# Mutating a minibinder against a Bacteroidota N-acetyltransferase domain-containing protein

The target was an N-acetyltransferase domain-containing protein from Bacteroidota.

Target sequence: MEYTIRKCEVSDLPKLVILCQKHAEYEKADYSPEGKEEGLKKVLFGEHPKLNCFVVVTDNDIVGYVSYTFDFSTWSAGDFLYMDCLYLEENARNFGIGAVLINKLKEIAKEKNCVNMQWRTPQFNERAIKFYNRIGAKGKDKICFFLDL

Starting binder sequence: MTIIITDDITIYLFEGEDGDEYLRVVDADGKAYETNLEDYDDDDEAVMDFFEKYGDPSALYFIEN

Folding the sequences together gives this model.
């Protein structure tokens, strides 16, 4: 089986939304696909893009993605790469693809002189937490607050 | 056989004729490196270990074609 990792393109957006819905289901979260293609188009391909995305492709099908942003740490006085999403369909797991995606983001973070990479995962996602610990990431307990506007 | 293609490298995950699993990486310069995966629990661990060591590829077998 051959997998290609490449930058997300505007033509990928319908499939990317489907993958986001599958990712949310996997993490036991709500997801509404309405308006998301247009929202993603703006933040990925607009005048001042805020989101970056790679897709995993096999046989012209998209079977995974990783998305990231850059943010600032006041304490470090420096930038960090924030991995927003990492998702692979079940048939694309356990082949080293997750490690390749994370390594790609590590190299980007180094190129941009980031102080580190950061991401979050639900505590019940034991498979992901085990994987992240294996690759040398250190988990920290914090409470994520949401305030509706 | 699993093949993972990026802009910089191509990774081959395959079962050799000896029945062992192997990782082969070909870099952007066309240099190939190979390691036997018998000491790893899964392919993600092996690939990640390669990247930890890849800054000095002398820790891997260099393969001439």
């Amino acid at each position: 089986m051959e997998y290609t990792i490449r930058k997300c393109e505007v033509s990928d957006l319908p499939k990317l939304v489907i993958l986001c819905q599958k990712h949310a289901e996997y993490e036991k979260a709500d997801y509404s696909p309405e308006g998301k293609e247009e929202g993603l188009k703006k933040v990925l391909f607009g005048e001042h893009p805020k989101l970056n995305c790679f897709v995993v492709v096999t046989d012209n099908d998209i079977v995974g993605y990783v998305s990231y942003t850059f943010d600032f740490s006041t304490w470090s006085a420096g930038d960090f790469l924030y991995m927003d999403c990492l998702y692979l369909e079940e048939n694309a797991r356990n082949f080293g693809i997750g490690a390749v995606l994370i390594n790609k983001l590590k190299e980007i973070a180094k190129e941009k002189n980031c102080v580190n990479m950061q991401w979050r995962t639900p505590q019940f996602n034991e498979r992901a937490i085990k994987f992240y610990n294996r690759i040398g990431a250190k988990g920290k307990d914090k409470i994520c607050f949401f305030l509706d506007l | 056989m699993t093949i993972i293609i990026t802009d910089d490298i191509t990774i081959y995950l395959f079962e050799g004729e000896d029945g062992d699993e192997y990782l082969r990486v070909v870099d952007a310069d066309g240099k190939a490196y190979e390691t036997n995966l018998e000491d790893y629990d899964d392919d993600d661990e092996a690939v990640m270990d390669f990247f930890e060591k890849y800054g000095d590829p002398s820790a891997l077998y260099f393969i001439e074609n």

All structures and binding effects described here were computed, not measured.

## Candidate 1: I3N+D44V+F51T

In the binder's first strand, I3 made backbone hydrogen bonds with target M1 and Y3. In its helix, D44 hydrogen-bonded to the target backbone at G96 and A99, and F51 lay against target V100 and N103. Mutating all three was predicted to impair binding severely. No reliable pose emerged, perhaps because strand and helix were disturbed at once.

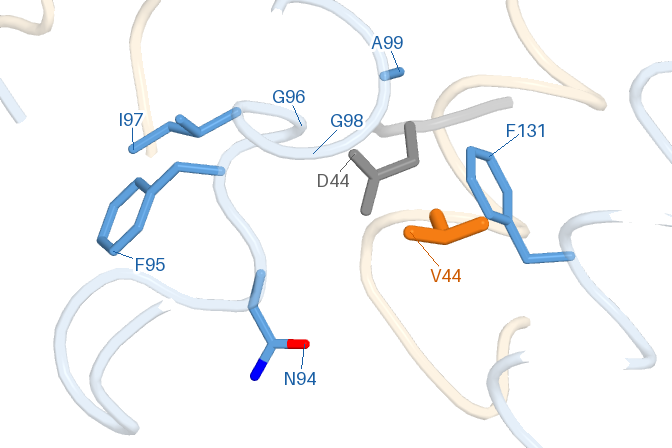
D44V near target G96, A99 and F131, with the old side chain gray, the new one orange and target residues blue. Throughout, dashed lines are the polar contacts of just the one model drawn; the text counts only contacts that most of the models share.

## Candidate 2: T6I+D41E

Binder strand residue T6 touched target I5, while loop residue D41 had no steady partner. The pair was computed to be favorable and became the working design. I6 additionally reached target V100 and K104, E41 grazed target R134, and binder V47 met target V100. Isoleucine probably covered this largely nonpolar patch better than threonine, though neither mutation was tested alone.

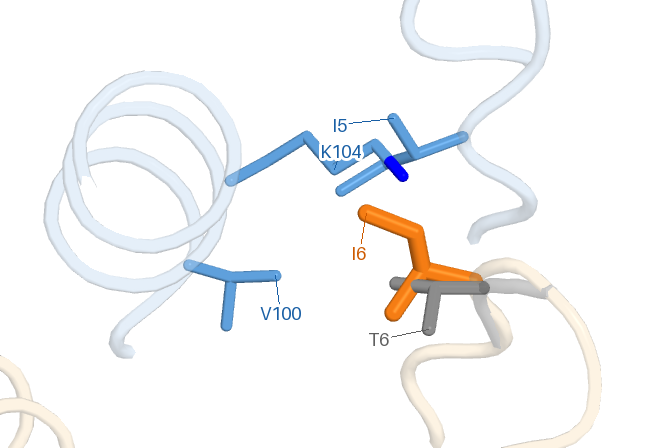
T6I beside target I5, V100 and K104.

## Candidate 3: T2I+I4V+I6R

Along the binder strand, T2 rested on target Y3 and F95, I4 on target I5, I97 and V100, and I6 on target I5, V100 and K104. The combination was computed to be strongly unfavorable. The binder could not be placed confidently; shrinking one hydrophobic side chain and bringing arginine near target K104 may both have contributed.

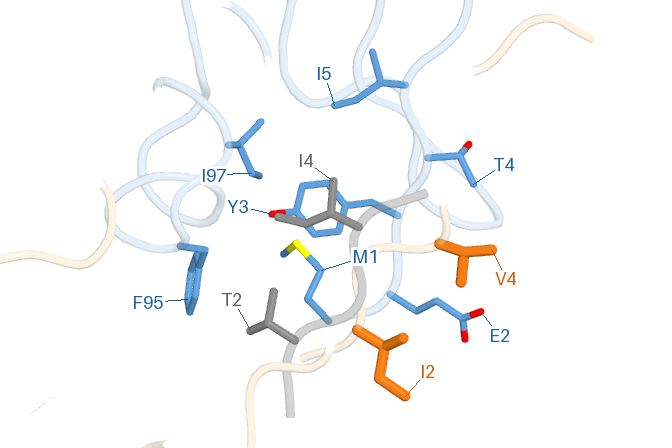
I4V and T2I with target Y3, I5, F95 and I97.

## Candidate 4: I4L+D44E

Binder I4 sat among hydrophobic target residues, and D44 bonded to the backbone of target A99 near the start of a helix. These conservative mutations were predicted to impair binding greatly, leaving no dependable pose. Aspartate is well suited to capping the free backbone NH groups that begin a helix, and glutamate may have been too long. Leucine's different branching could also have mattered.

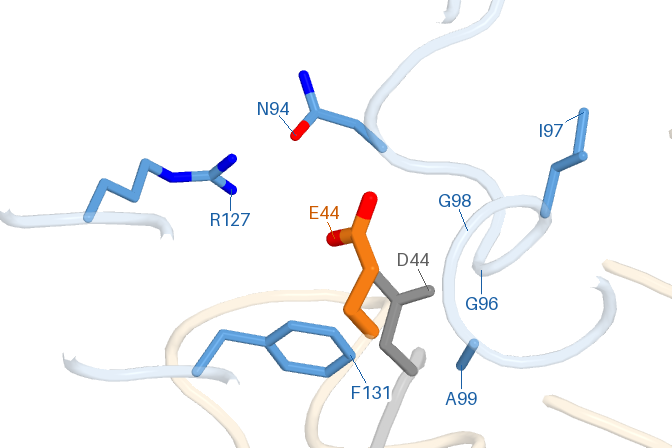
D44E near target G96, G98, A99 and F131.

## Candidate 5: I3D+I4W+D42E+F51T

Binder I3 paired with the target strand, I4 touched target I97 and its neighbors, loop residue D42 formed a salt bridge with target R134, and F51 met target N103. The computed effect was highly unfavorable, with no trustworthy pose. Aspartate is a poor strand former and tryptophan is bulky, so disrupted strand pairing was one possible cause.

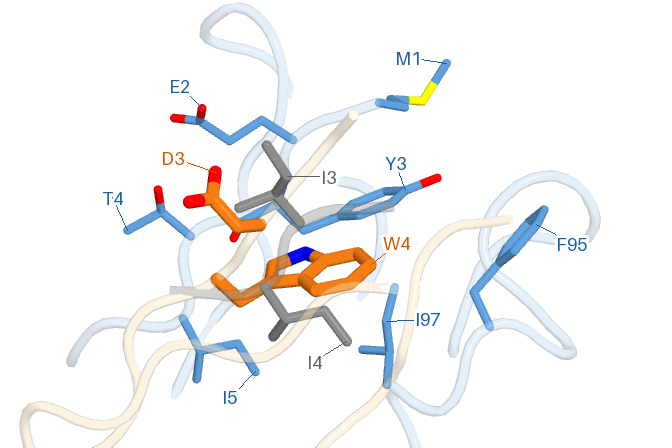
I4W and I3D overlaid on the working design's pose, with target E2, Y3, F95 and I97.

## Candidate 6: I3F+D44N+E45D+F51W

Binder I3 lay against target E2. In the helix, D44 bonded to target A99, E45 brushed target R134, and F51 touched target N103. This set was predicted to impair binding sharply. The pose was too uncertain to interpret, although removing D44's charge could have weakened its attraction to the positive end of the target helix.

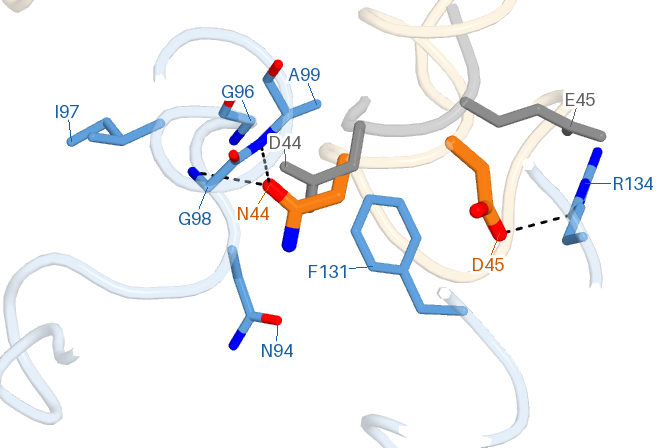
D44N and E45D with target G96, A99, F131 and R134.

## Candidate 7: I3K+I5Y+F51L

Binder I3 and I5 supplied backbone pairing and flanked target E2, while F51 contacted target N103. The mutations were computed to be unfavorable. K3 and Y5 preserved the pairing, and L51 touched target V100 and N103, but binder V47 lost target V100. Such small contact changes did not clearly explain the result.

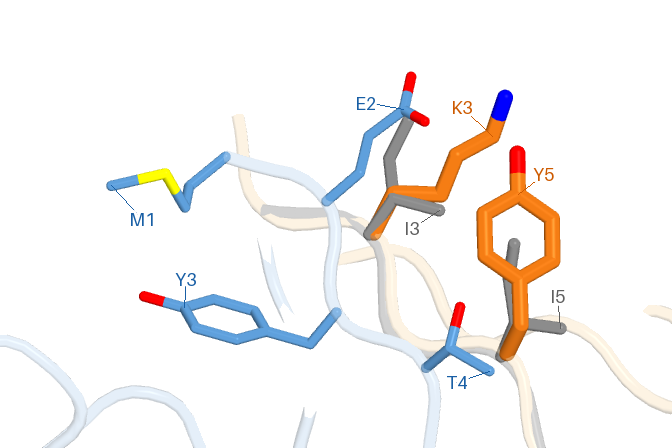
I5Y and I3K alongside target M1, E2, Y3 and T4.

## Candidate 8: I6V+D49S

Binder I6 spanned target I5, V100 and K104; helix residue D49 had no lasting target contact. The pair was predicted to impair binding. V6 fell short of target K104, binder I4 lost target I5, and binder V47 lost target V100, suggesting that the smaller side chain loosened the surrounding packing.

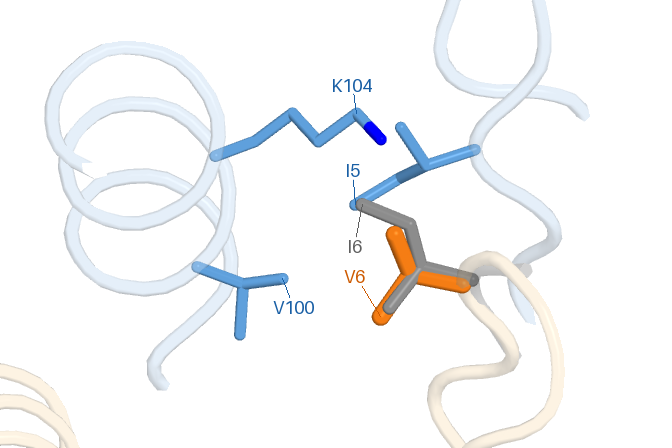
I6V with target I5, V100 and K104.

## Candidate 9: I5K+I6T+D43N

Binder I5 touched target E2, I6 covered the patch around target V100, and helix residue D43 leaned on target F95. Predicted binding was essentially unchanged, so the working design stayed. K5 formed a salt bridge with target E2, N43 bonded to the backbone of target N94, and E41 formed salt bridges with target K130 and R134. However, binder positions 4, 6, 11 and 47 all lost target V100. Polar gains plausibly offset hydrophobic losses.

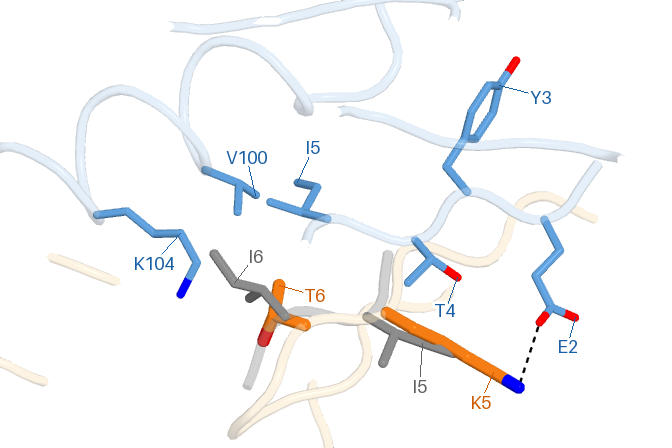
I5K and I6T near target E2, I5, V100 and K104.

## Candidate 10: I3Y+D42Q+M48L

Binder I3 paired with the target strand, D42 bridged to target R134, and helix residue M48 nestled against target A99 and I135. Together the mutations were computed to be very unfavorable. No credible pose was found; losing the charge opposite target R134 was one possible, unisolated cause.

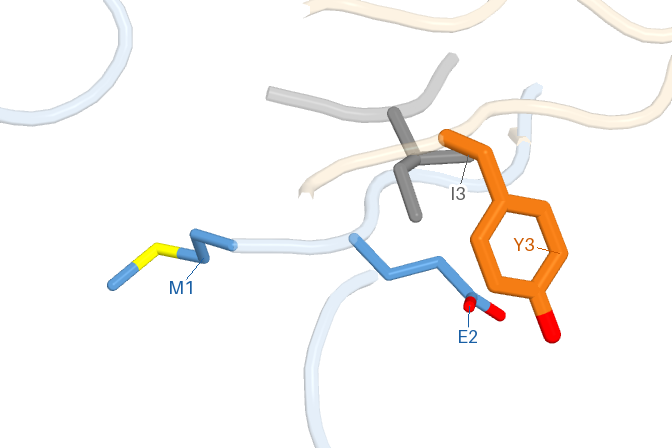
I3Y superimposed on the working design's pose, beside target M1 and E2.

## Candidate 11: D43N+M48N+D56E

Binder D43 contacted target F95, M48 contacted target A99 and I135, and loop residue D56 had no steady partner. This candidate was predicted to improve binding and became the working design. N43 again bonded to the backbone of target N94, as its amide can donate a hydrogen bond where aspartate cannot. N48 retained target I135, E41 bridged to target R134, and V47 reached target G96. These gains apparently outweighed packing lost by binder I4 and I11, though no single mutation could be credited.

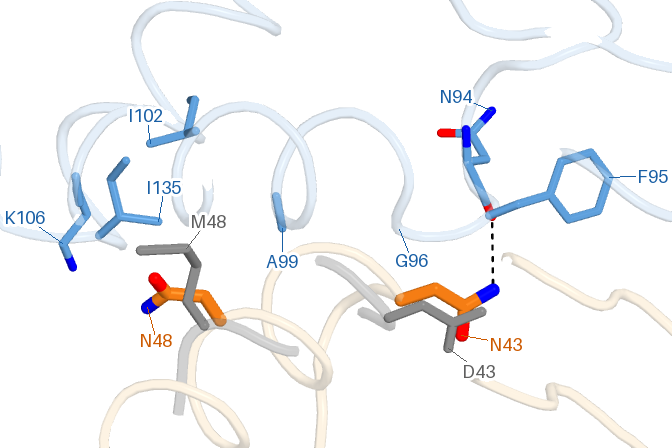
M48N and D43N with target N94, F95, A99 and I135.

## Candidate 12: I6A+D7A+F51V+E52V

Binder I6 and F51 both touched target V100, while loop residue D7 and helix residue E52 formed salt bridges with target K104 and K106, respectively. Replacing them was predicted to impair binding heavily. No convincing pose remained, probably because hydrophobic bulk and complementary charges were removed together.

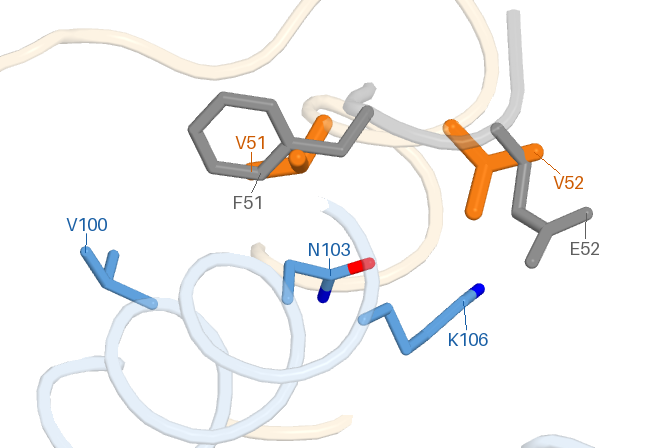
F51V and E52V near target V100, N103 and K106.

## Candidate 13: I5K+E38S+F50W+G55E

Binder I5 lay beside target E2; loop residues E38 and G55 and helix residue F50 made no steady target contact. The set was computed to be favorable and was carried forward as the working design. K5 kept the backbone pairing and added a salt bridge to target E2, a plausible source of the gain, this time with I6 retained. Binder S38 and W50 made no steady contact either, E55 skimmed target K110, N48 hydrogen-bonded to target N103, and E52 lost its bridge to target K106.

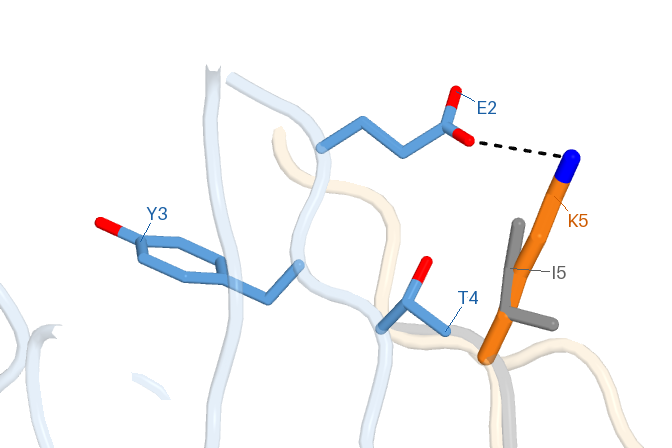
I5K beside target E2, Y3 and T4.

## Candidate 14: L13F+F51Y

L13, in the binder's second strand, touched target F95, and F51 covered target V100 and N103. The computed outcome was unfavorable. F13 kept its partner, but Y51 retained only target N103. Binder I4 regained target V100, while E41 and V47 lost packing against target R134 and G96, respectively. The larger side chains may have nudged the helix.

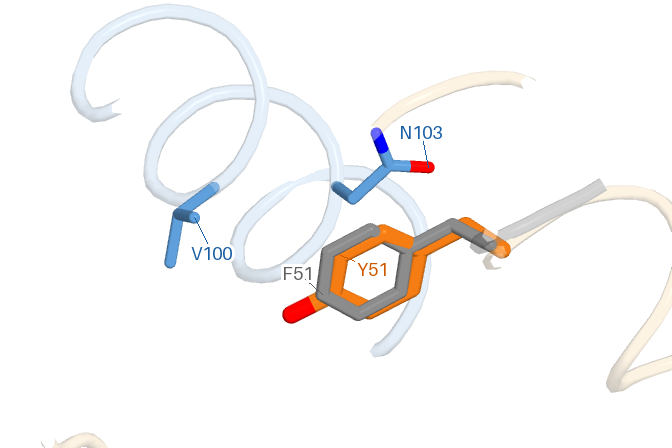
F51Y with target V100 and N103.

## Candidate 15: T2L+I3Y+D44Y+E52D

Binder T2 and I3 lined the target strand, D44 bonded to the backbone of target G98 and A99, and E52 lightly contacted target K106 and I135. These mutations were predicted to impair binding drastically. The binder's placement was unresolved, but tyrosine seemed unlikely to fit where aspartate had hugged the target backbone.

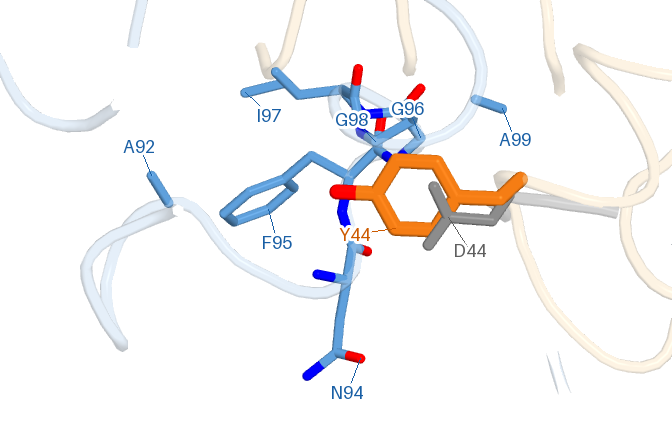
D44Y laid onto the working design's pose, near target N94, G96, G98 and A99.

## Candidate 16: T2Y+N43W

Binder T2 touched target Y3 and F95, and N43 bonded to target N94. The pair was computed to be unfavorable. Y2 exchanged target Y3 for target M1, and W43 kept target F95 but lost the hydrogen bond. Those losses may have outweighed new contacts made by binder I4 and D44.

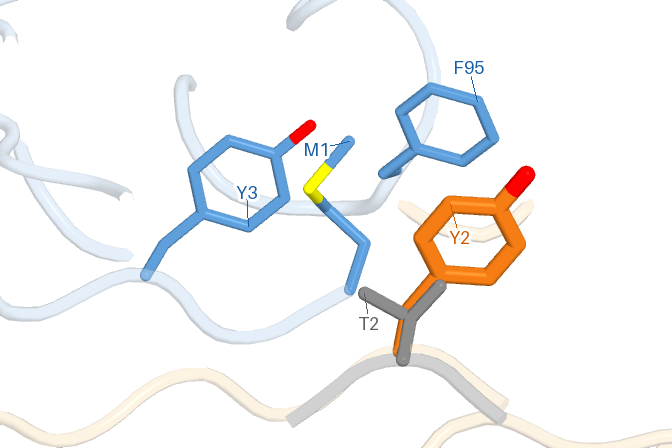
T2Y among target M1, Y3 and F95.

## Candidate 17: I6V+D44H

Binder I6 reached target K104, and D44 capped the target helix at G98 and A99. Changing both was predicted to impair binding severely. V6 lost target K104, and H44, although it touched target N94, G96, G98, A99 and F131, made no backbone hydrogen bonds. I6V had accompanied a smaller decline in candidate 8, on an earlier working design, so the lost cap was the likelier main cause.

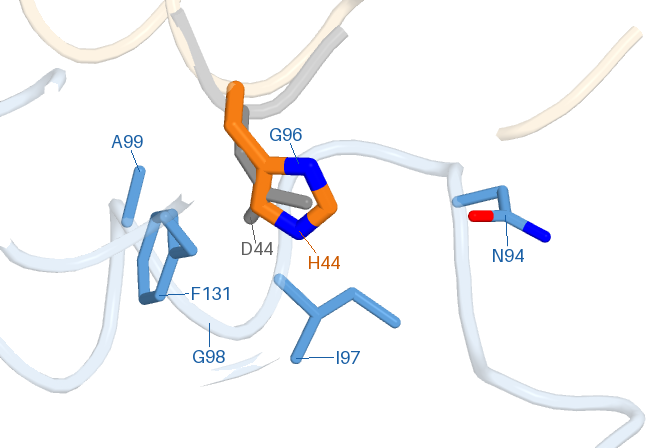
D44H with target N94, G96, G98, A99 and F131.

## The resulting design

Candidate 13 was the best overall and was predicted to bind far better than the start. It carried I5K+T6I+E38S+D41E+D43N+M48N+F50W+G55E+D56E.

Final binder sequence: MTIIKIDDITIYLFEGEDGDEYLRVVDADGKAYETNLSDYEDNDEAVNDWFEKYEEPSALYFIEN

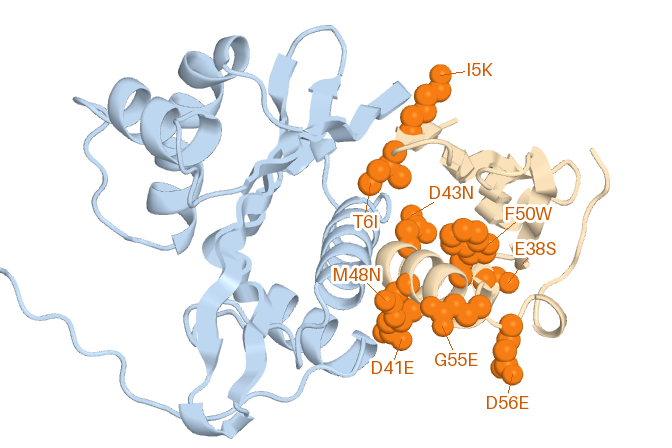
The whole final complex, with the target pale blue, the binder pale orange and side chains differing from the start as orange spheres.

## What this target wants from a binder

The predictions favored a binder strand pairing through positions 1, 3 and 5 with target M1, Y3 and I5. On one face, they favored lysine at 5 opposite target E2. On the other, they favored compact T2 against target Y3 and F95, and isoleucines at 4 and 6 against target I97 and V100, respectively.

In the binder helix, the predictions favored a short, negative D44 capping the target helix, amides at 43 and 48 hydrogen-bonding to target N94 and N103, and phenylalanine at 51 over target V100. Acidic binder loop residues complemented the target's positive charges: D7 faced target K104, and E41 and D42 faced target R134.

The predictions argued against replacing binder D44 or I4, since every such candidate was computed to be strongly unfavorable. Candidates that changed binder T2, I3, D42 or F51 also fared worse, and none that shortened I6 improved. Because mutations always came in groups, these preferences for individual positions remained inferences.